# Editing a nanobody against acetone carboxylase

The target is a short chain of acetone carboxylase from Actinomycetes: MTELICSAKGCRSAADWALRWNNPRLHTPDRRKTWLACDSHRQHLEHFLGARSFLRETIPVADLTADD

The starting binder is a 121-residue nanobody: QVQLVESGGGLVQAGGSLRLSCAASGFTISKGLMRWYRQAPGKEREWVAAINGRRSRTYYADSVKGRFTISRDNAKNTVYLQMNSLKPEDTAVYYCNVVLLDYDGYLYFYWGQGTQVTVSA

Co-folded model of the target and the binder:
Amino acid sequence: MTELICSAKGCRSAADWALRWNNPRLHTPDRRKTWLACDSHRQHLEHFLGARSFLRETIPVADLTADD
Amino acid sequence: QVQLVESGGGLVQAGGSLRLSCAASGFTISKGLMRWYRQAPGKEREWVAAINGRRSRTYYADSVKGRFTISRDNAKNTVYLQMNSLKPEDTAVYYCNVVLLDYDGYLYFYWGQGTQVTVSA
Repeated sequence: MTELICSAKGCRSAADWALRWNNPRLHTPDRRKTWLACDSHRQHLEHFLGARSFLRETIPVADLTADD
Repeated sequence: QVQLVESGGGLVQAGGSLRLSCAASGFTISKGLMRWYRQAPGKEREWVAAINGRRSRTYYADSVKGRFTISRDNAKNTVYLQMNSLKPEDTAVYYCNVVLLDYDGYLYFYWGQGTQVTVSA
């Protein structure tokens, strides 16, 4: 298990946001992988995933549930 | 194997205080998003508080802000919920929960069995 910190390279800040994503070439539409973001890197990571059409949702980490 | 065991529940008068404990085993609590939920009879389970990261970033539901404090003791691998200024509306079974992230980016969720808190008028 890995620490729940920001996924940006070299960042060690606690994450406030969860970026739920999949690669449609590799994953079924229901598959969800999770990247984490601090406030400073949220937009950067969203743009990275969004430019590739991988991003499905962004939610606060406190709102993470098993049904998502 | 991951286990969470809650304790510290009981009967308390309105305006009183109570501290809940969640003893964790099978993982290091600083590597998880540790959360408290509660469920009153006939209601949906609702989120109460969370603590994340090695610097203990904390989060609270609006209904408990200023009254409840989440904390942890990494040496005891235990999370706490200090509940002050308790109201009858806080009566519920309180559950400890953890969200873990694996190296492949998948989330795992684990629950304790709960501890009853009853606040009398």

Numbering runs sequentially along each chain rather than following an antibody scheme. The structures and binding changes here are a model's predictions, not laboratory observations.

The nanobody's CDR3 lies across the target's N-terminus and strand, making backbone hydrogen bonds to T2 and T34. CDR2 meets the target around A15 and D16, while CDR1 reaches V61 and L64 near its C-terminal tail. Each step modifies the best design so far, and edits are dropped unless noted as kept.

## Step 1: R35K, L101A, D104E

The binder's R35 hydrogen-bonds to the backbone of target L64, L101 rests against target T2, L4 and L36, and D104's backbone bonds to target K33. Predicted affinity for this variant is compromised. The model cannot place it reliably; losing leucine's bulk or arginine's hydrogen-bonding reach could each be responsible.

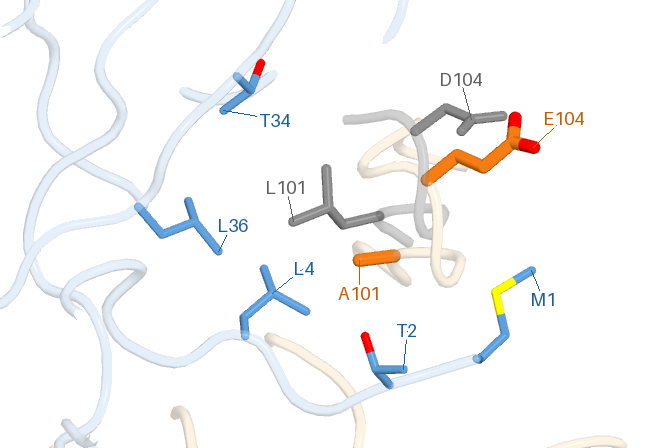
L101A and D104E, with old side chains gray, new ones orange, and target M1, T2, L4, T34 and L36 blue. These views use one predicted model apiece and draw its polar contacts as dashes; the description keeps to bonds found in a majority of the models.

## Step 2: N52L, L101I

N52 in CDR2 bonds to the backbone of target L4 and A15, and L101 holds the target's N-terminus and L36. The pair boosts predicted affinity, and both edits are kept. L52 now nestles against target L4 and V61, while I101 retains the backbone bond to T2 and touches L4, T34 and L36. Hydrophobic contact probably suits this patch, though neither edit can be credited alone.

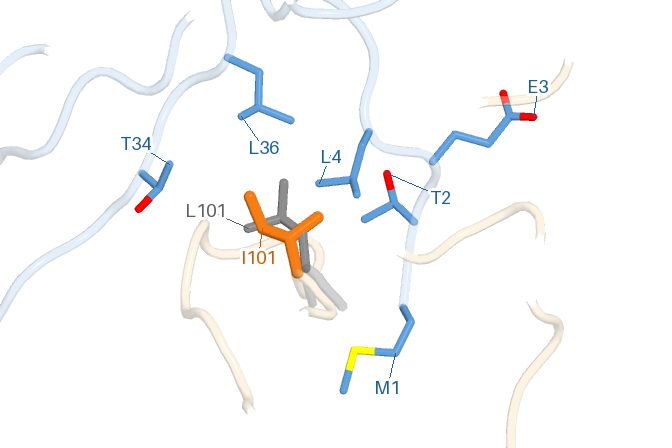
L101I beside target T2, L4, T34 and L36.

## Step 3: K31I, R57P, T58I

K31 grazes the target's N-terminus, R57 touches target A14 and forms a salt bridge with D16, and T58 has no lasting contact. The computed outcome is no real change in binding. I31 leans on target M1 and E3, P57 keeps only A14, and I58 stays uninvolved. Either the salt bridge matters little here or the new packing offsets its loss.

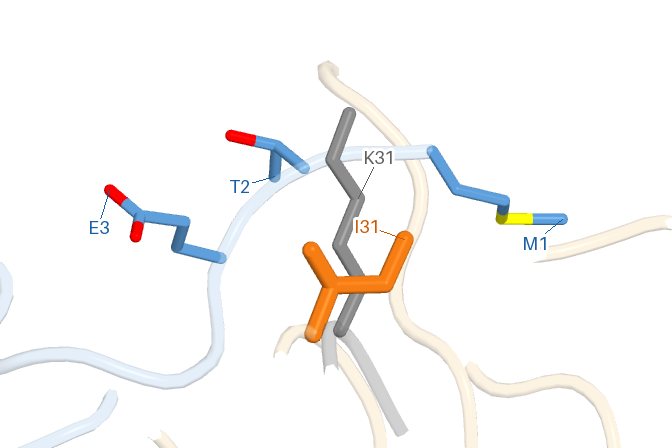
K31I with target M1, T2 and E3.

## Step 4: R55E, S56A, V99T

R55 and S56 in CDR2 make no steady contact, and V99 in CDR3 only brushes target L4 and L64. Against the best design so far, this variant ranks far higher for predicted binding, and all three edits are kept.

T99 hydrogen-bonds to the backbone of target T65, and the binder's R35 now also engages T65 and A66. Threonine has valine's shape but adds a hydroxyl, which plausibly helps secure the tail. E55 just reaches target A14 and A56 stays clear, but their share cannot be separated out.

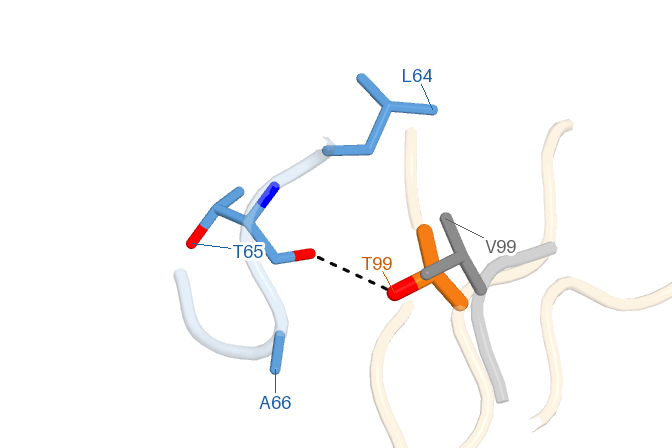
V99T next to target L64, T65 and A66.

## Step 5: L100D, Y108E

Both CDR3 residues lie against the target's M1. With these edits in place, predicted binding is far weaker. No dependable pose emerges, but two carboxylates would likely make poor company for a methionine side chain.

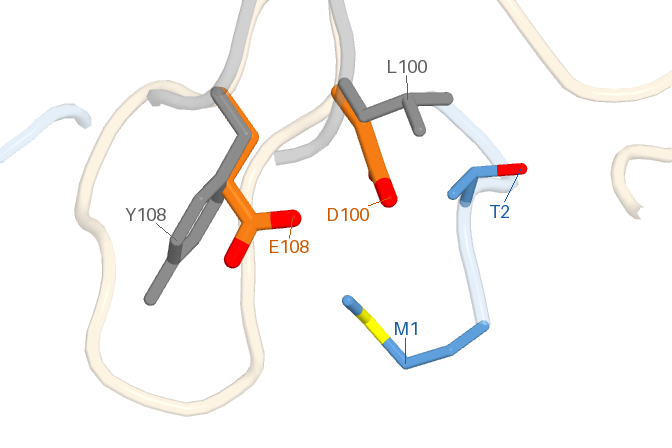
L100D and Y108E with target M1 and T2.

## Step 6: R57Y, T99L

R57 bonds to target A15's backbone and pairs with D16, while T99 holds the backbone of target T65. Predicted affinity is badly compromised. Y57 only skims target A14, L99 rests on L64, and the binder's R35 lets go of T65 and A66. Losing polar anchors at two sites probably outweighs the added packing.

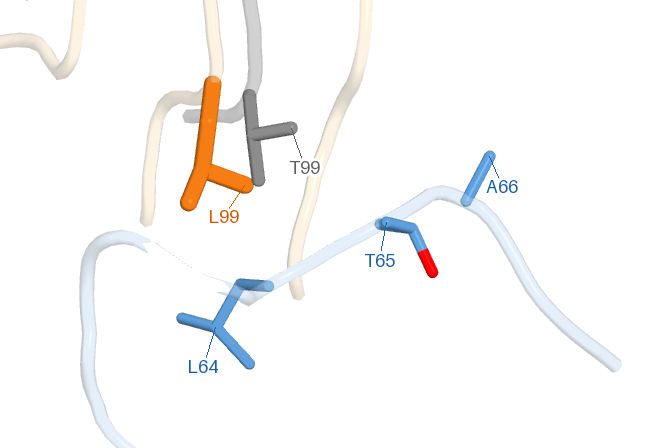
T99L beside target L64, T65 and A66.

## Step 7: Y59W, N97Y, L107Q

Y59 sits on target A62, N97 touches A66 and bonds to its backbone, and L107 grazes target R20, T34 and L64. These edits sharply reduce modelled affinity. Q107 gains hydrogen bonds to target R20 and T34, and W59 stays on A62. However, Y97 keeps only its bond to A66, and the binder's R35 loses T65 and A66, suggesting a disturbed tail.

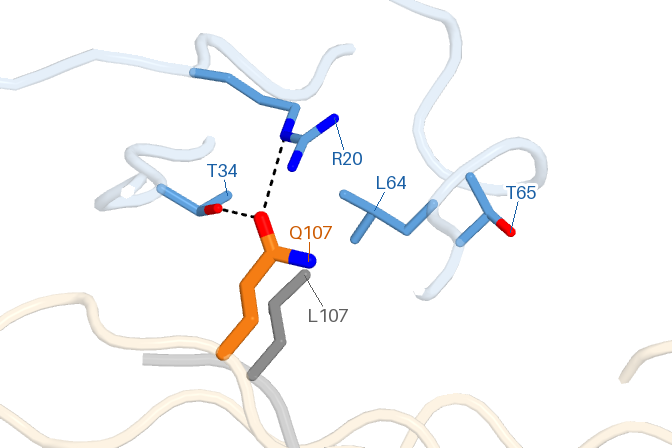
L107Q among target R20, T34, L64 and T65.

## Step 8: I101L, Y108L

I101 bonds to target T2's backbone and contacts T34 and L36, while Y108 covers target M1. The predicted outcome is essentially unchanged binding. L101 retains T2 and L36, and L108 still meets M1. Both positions seem to accept a similarly hydrophobic substitute, which hints that N52L mattered more in step 2.

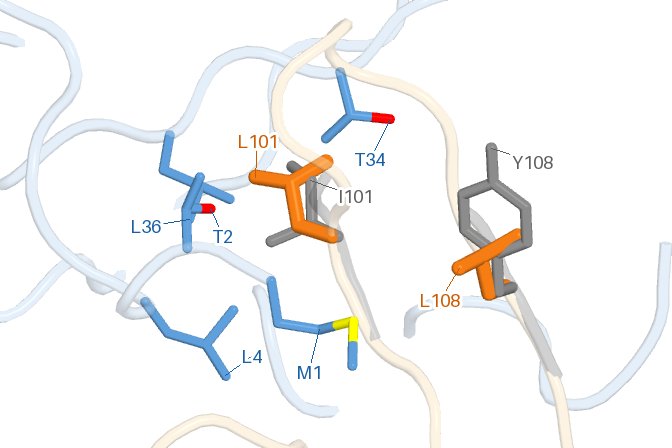
I101L and Y108L with target M1, T2, T34 and L36.

## Step 9: L33V, L100I

L33 in CDR1 rests on target A62, and L100 on target M1. Compared with the best design so far, the variant ranks far lower for predicted binding. I100 keeps M1, but V33 hardly reaches A62, and the binder's R35 and Y37 lose their hold on A66. Valine may be too short to support this edge.

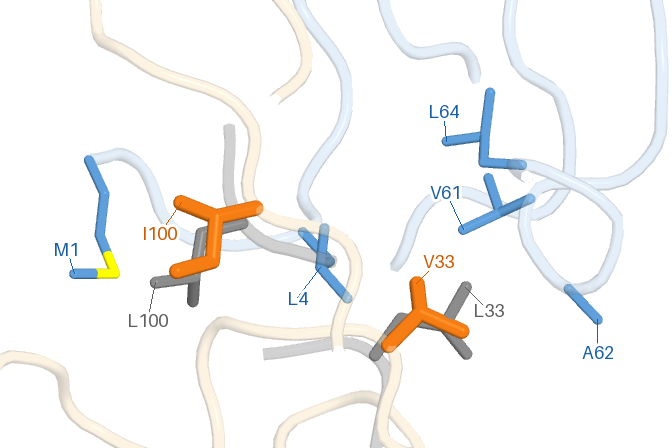
L33V and L100I with target M1, L4, V61 and A62.

## Step 10: T99F, I101H

T99 bonds to the backbone of target T65, and I101 fits against target T34 and L36. With both replaced, binding is expected to be much weaker. The model finds no convincing arrangement. Phenylalanine has no hydroxyl to offer, and histidine brings a polar ring to a hydrophobic spot, so either could be at fault.

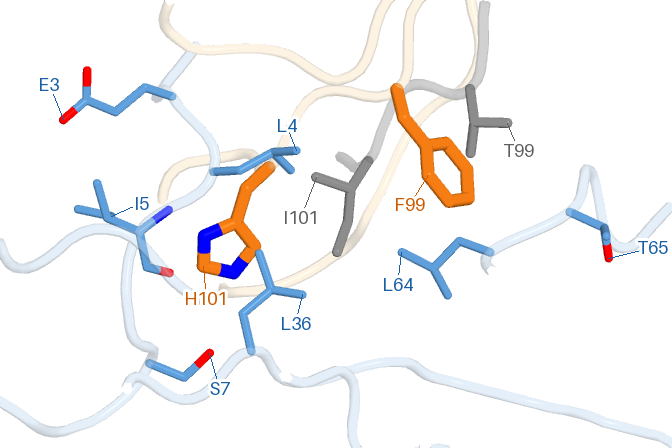
T99F and I101H with target L4, L36, L64 and T65.

## Step 11: N97Y, D104S

N97 both touches and hydrogen-bonds to target A66, and D104 uses its backbone to reach target K33. Predicted affinity is reduced. Both hydrogen bonds survive, but the binder's Y97, R35 and Y37 no longer pack against A66. The echo of step 7 suggests that tyrosine crowds the tail, although N97Y is never tested alone.

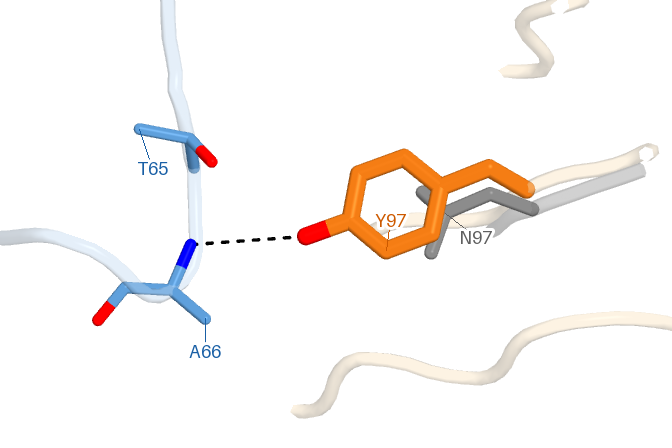
N97Y beside target T65 and A66.

## Step 12: G32L, L33Y, L52Y

G32 lies at the edge of target L4, L33 contacts target A62, and L52 covers target L4 and V61. The combination severely compromises predicted affinity. Its placement is uncertain, though three enlarged side chains could well overfill this patch.

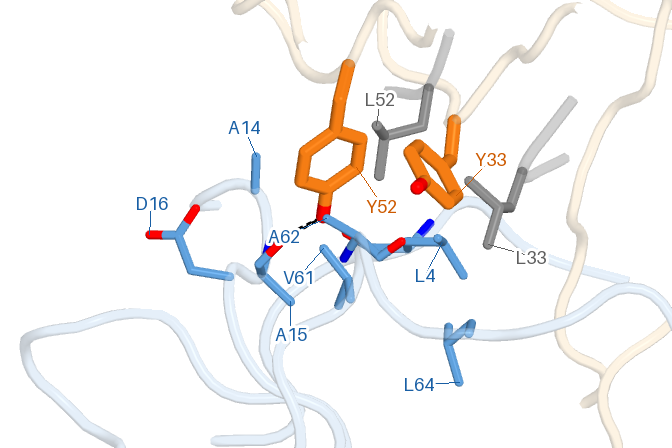
L33Y and L52Y with target L4, V61 and A62.

## Step 13: R57Y, D102E

R57 holds target A15 and D16, and D102 lies against target M1. The modelled outcome is a large loss of binding. With no reliable pose, contacts cannot explain it, though R57Y also accompanied the drop in step 6.

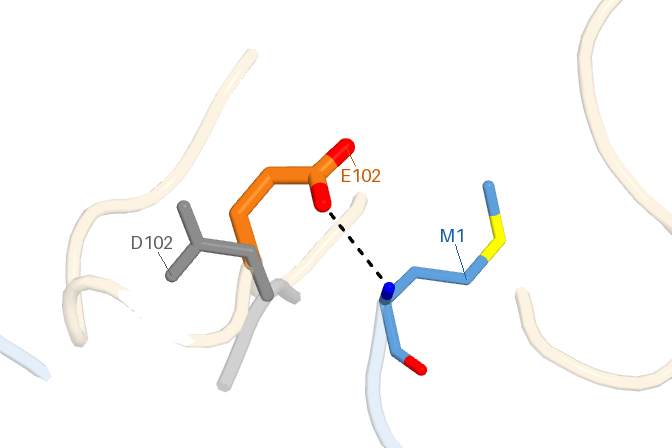
D102E next to target M1.

## Step 14: Y106F, Y108P

Y106 lies along target R31 and K33 and hydrogen-bonds to R31, while Y108 touches target M1. This variant ranks well below the best design so far for predicted binding, and cannot be positioned with confidence. Phenylalanine lacks the hydroxyl, and since leucine was tolerated at 108, proline may be distorting the loop.

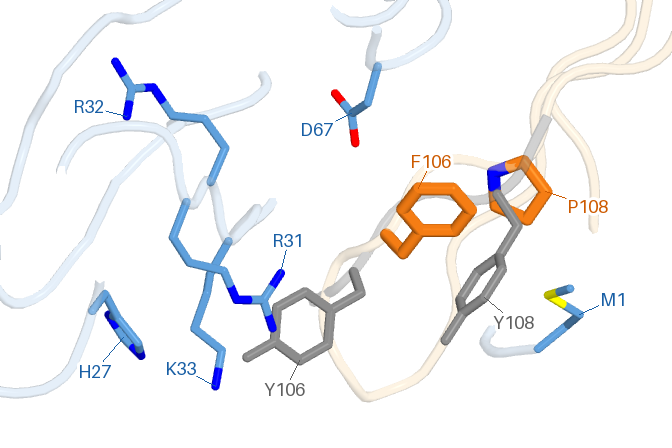
Y106F and Y108P with target M1, R31 and K33.

## Step 15: G32V, Y103I

G32 just brushes target L4, and Y103 leans on target T2. With these edits, computed binding is far weaker. Again the pose is unresolved. As in step 12, there may be no room for a side chain at 32, but losing the aromatic ring could also matter.

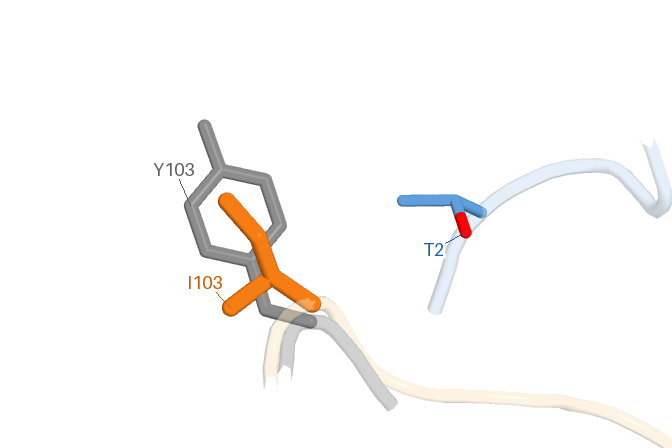
Y103I beside target T2.

## Step 16: G53N, R57V

G53 grazes target L4, and R57 engages target A15 and D16. Predicted affinity falls steeply. Neither new residue makes lasting contact, the binder's L52 leaves target L4, and R35 releases T65 and A66. CDR2 may shift once its glycine is replaced; step 3 cautions against blaming the salt bridge alone.

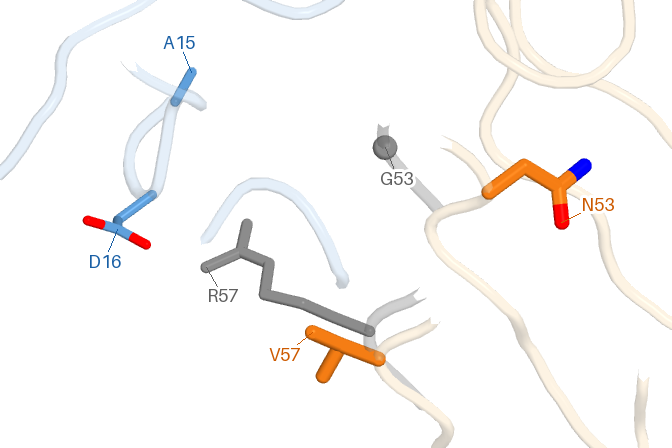
G53N and R57V with target A15 and D16.

## Step 17: R35I, Y106D

R35 bonds to the backbone of target A62, L64 and T65 and touches A66, while Y106 lies along target R31 and K33. The pair greatly weakens predicted affinity. D106 forms salt bridges with both basic residues, but I35 scarcely reaches the tail, and the binder's Y37 and N97 lose A66. The new charge pairs apparently cannot repay what is lost.

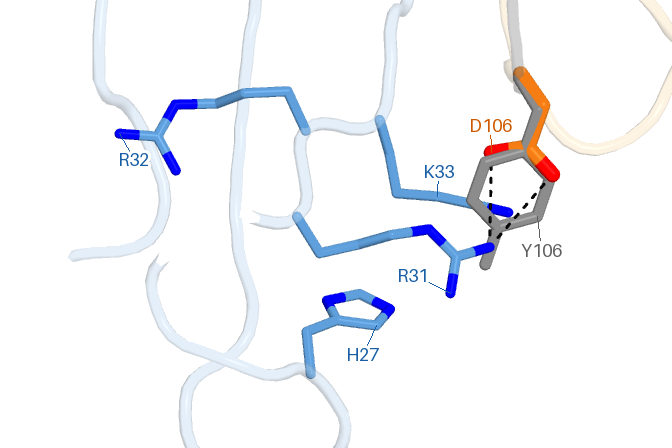
Y106D with target H27, R31, R32 and K33.

## The best design and what the target wants

The best design comes from step 4, carries N52L, R55E, S56A, V99T and L101I, and is predicted to bind far better than the start.

Its sequence is: QVQLVESGGGLVQAGGSLRLSCAASGFTISKGLMRWYRQAPGKEREWVAAILGREARTYYADSVKGRFTISRDNAKNTVYLQMNSLKPEDTAVYYCNVTLIDYDGYLYFYWGQGTQVTVSA

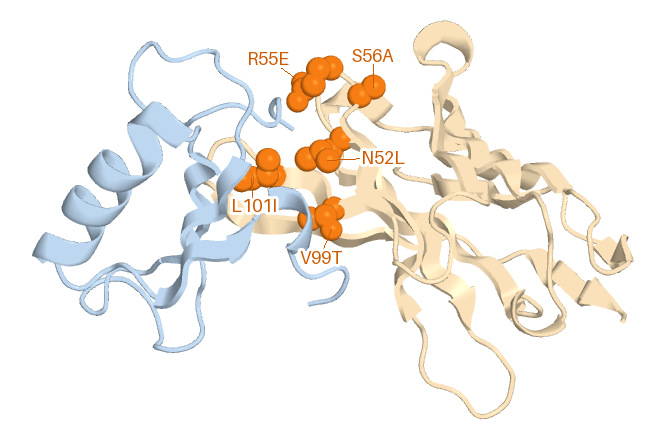
The final complex, with the target pale blue, the binder pale orange, and side chains that differ from the start as orange spheres.

Since every step combines edits, preferences at single positions are inferences. Above all, the predictions favor a polar grip on the backbone of the target's tail, from the binder's R35, N97 and T99. Framework residues support it, with Y37 and W111 on target A66 and R45 pairing with target D67. A loosened hold on T65 and A66 recurs among the variants predicted to be weaker.

Elsewhere, the predictions favor leucine at binder positions 33 and 52 for target A62, L4 and V61, isoleucine or leucine at 101 for target L36, and hydrophobic residues at 100 and 108 around target M1. They also favor keeping CDR3's backbone bonds to target T2 and T34, Y106 against target R31 and K33 and, less certainly, R57 opposite target D16.

The edits to avoid, by these predictions, are bulky residues at binder positions 97 and 99, acids at 100 and 108, proline at 108, and side chains in place of G32 or G53. New hydrogen bonds or salt bridges elsewhere do not appear to compensate for releasing the target's tail.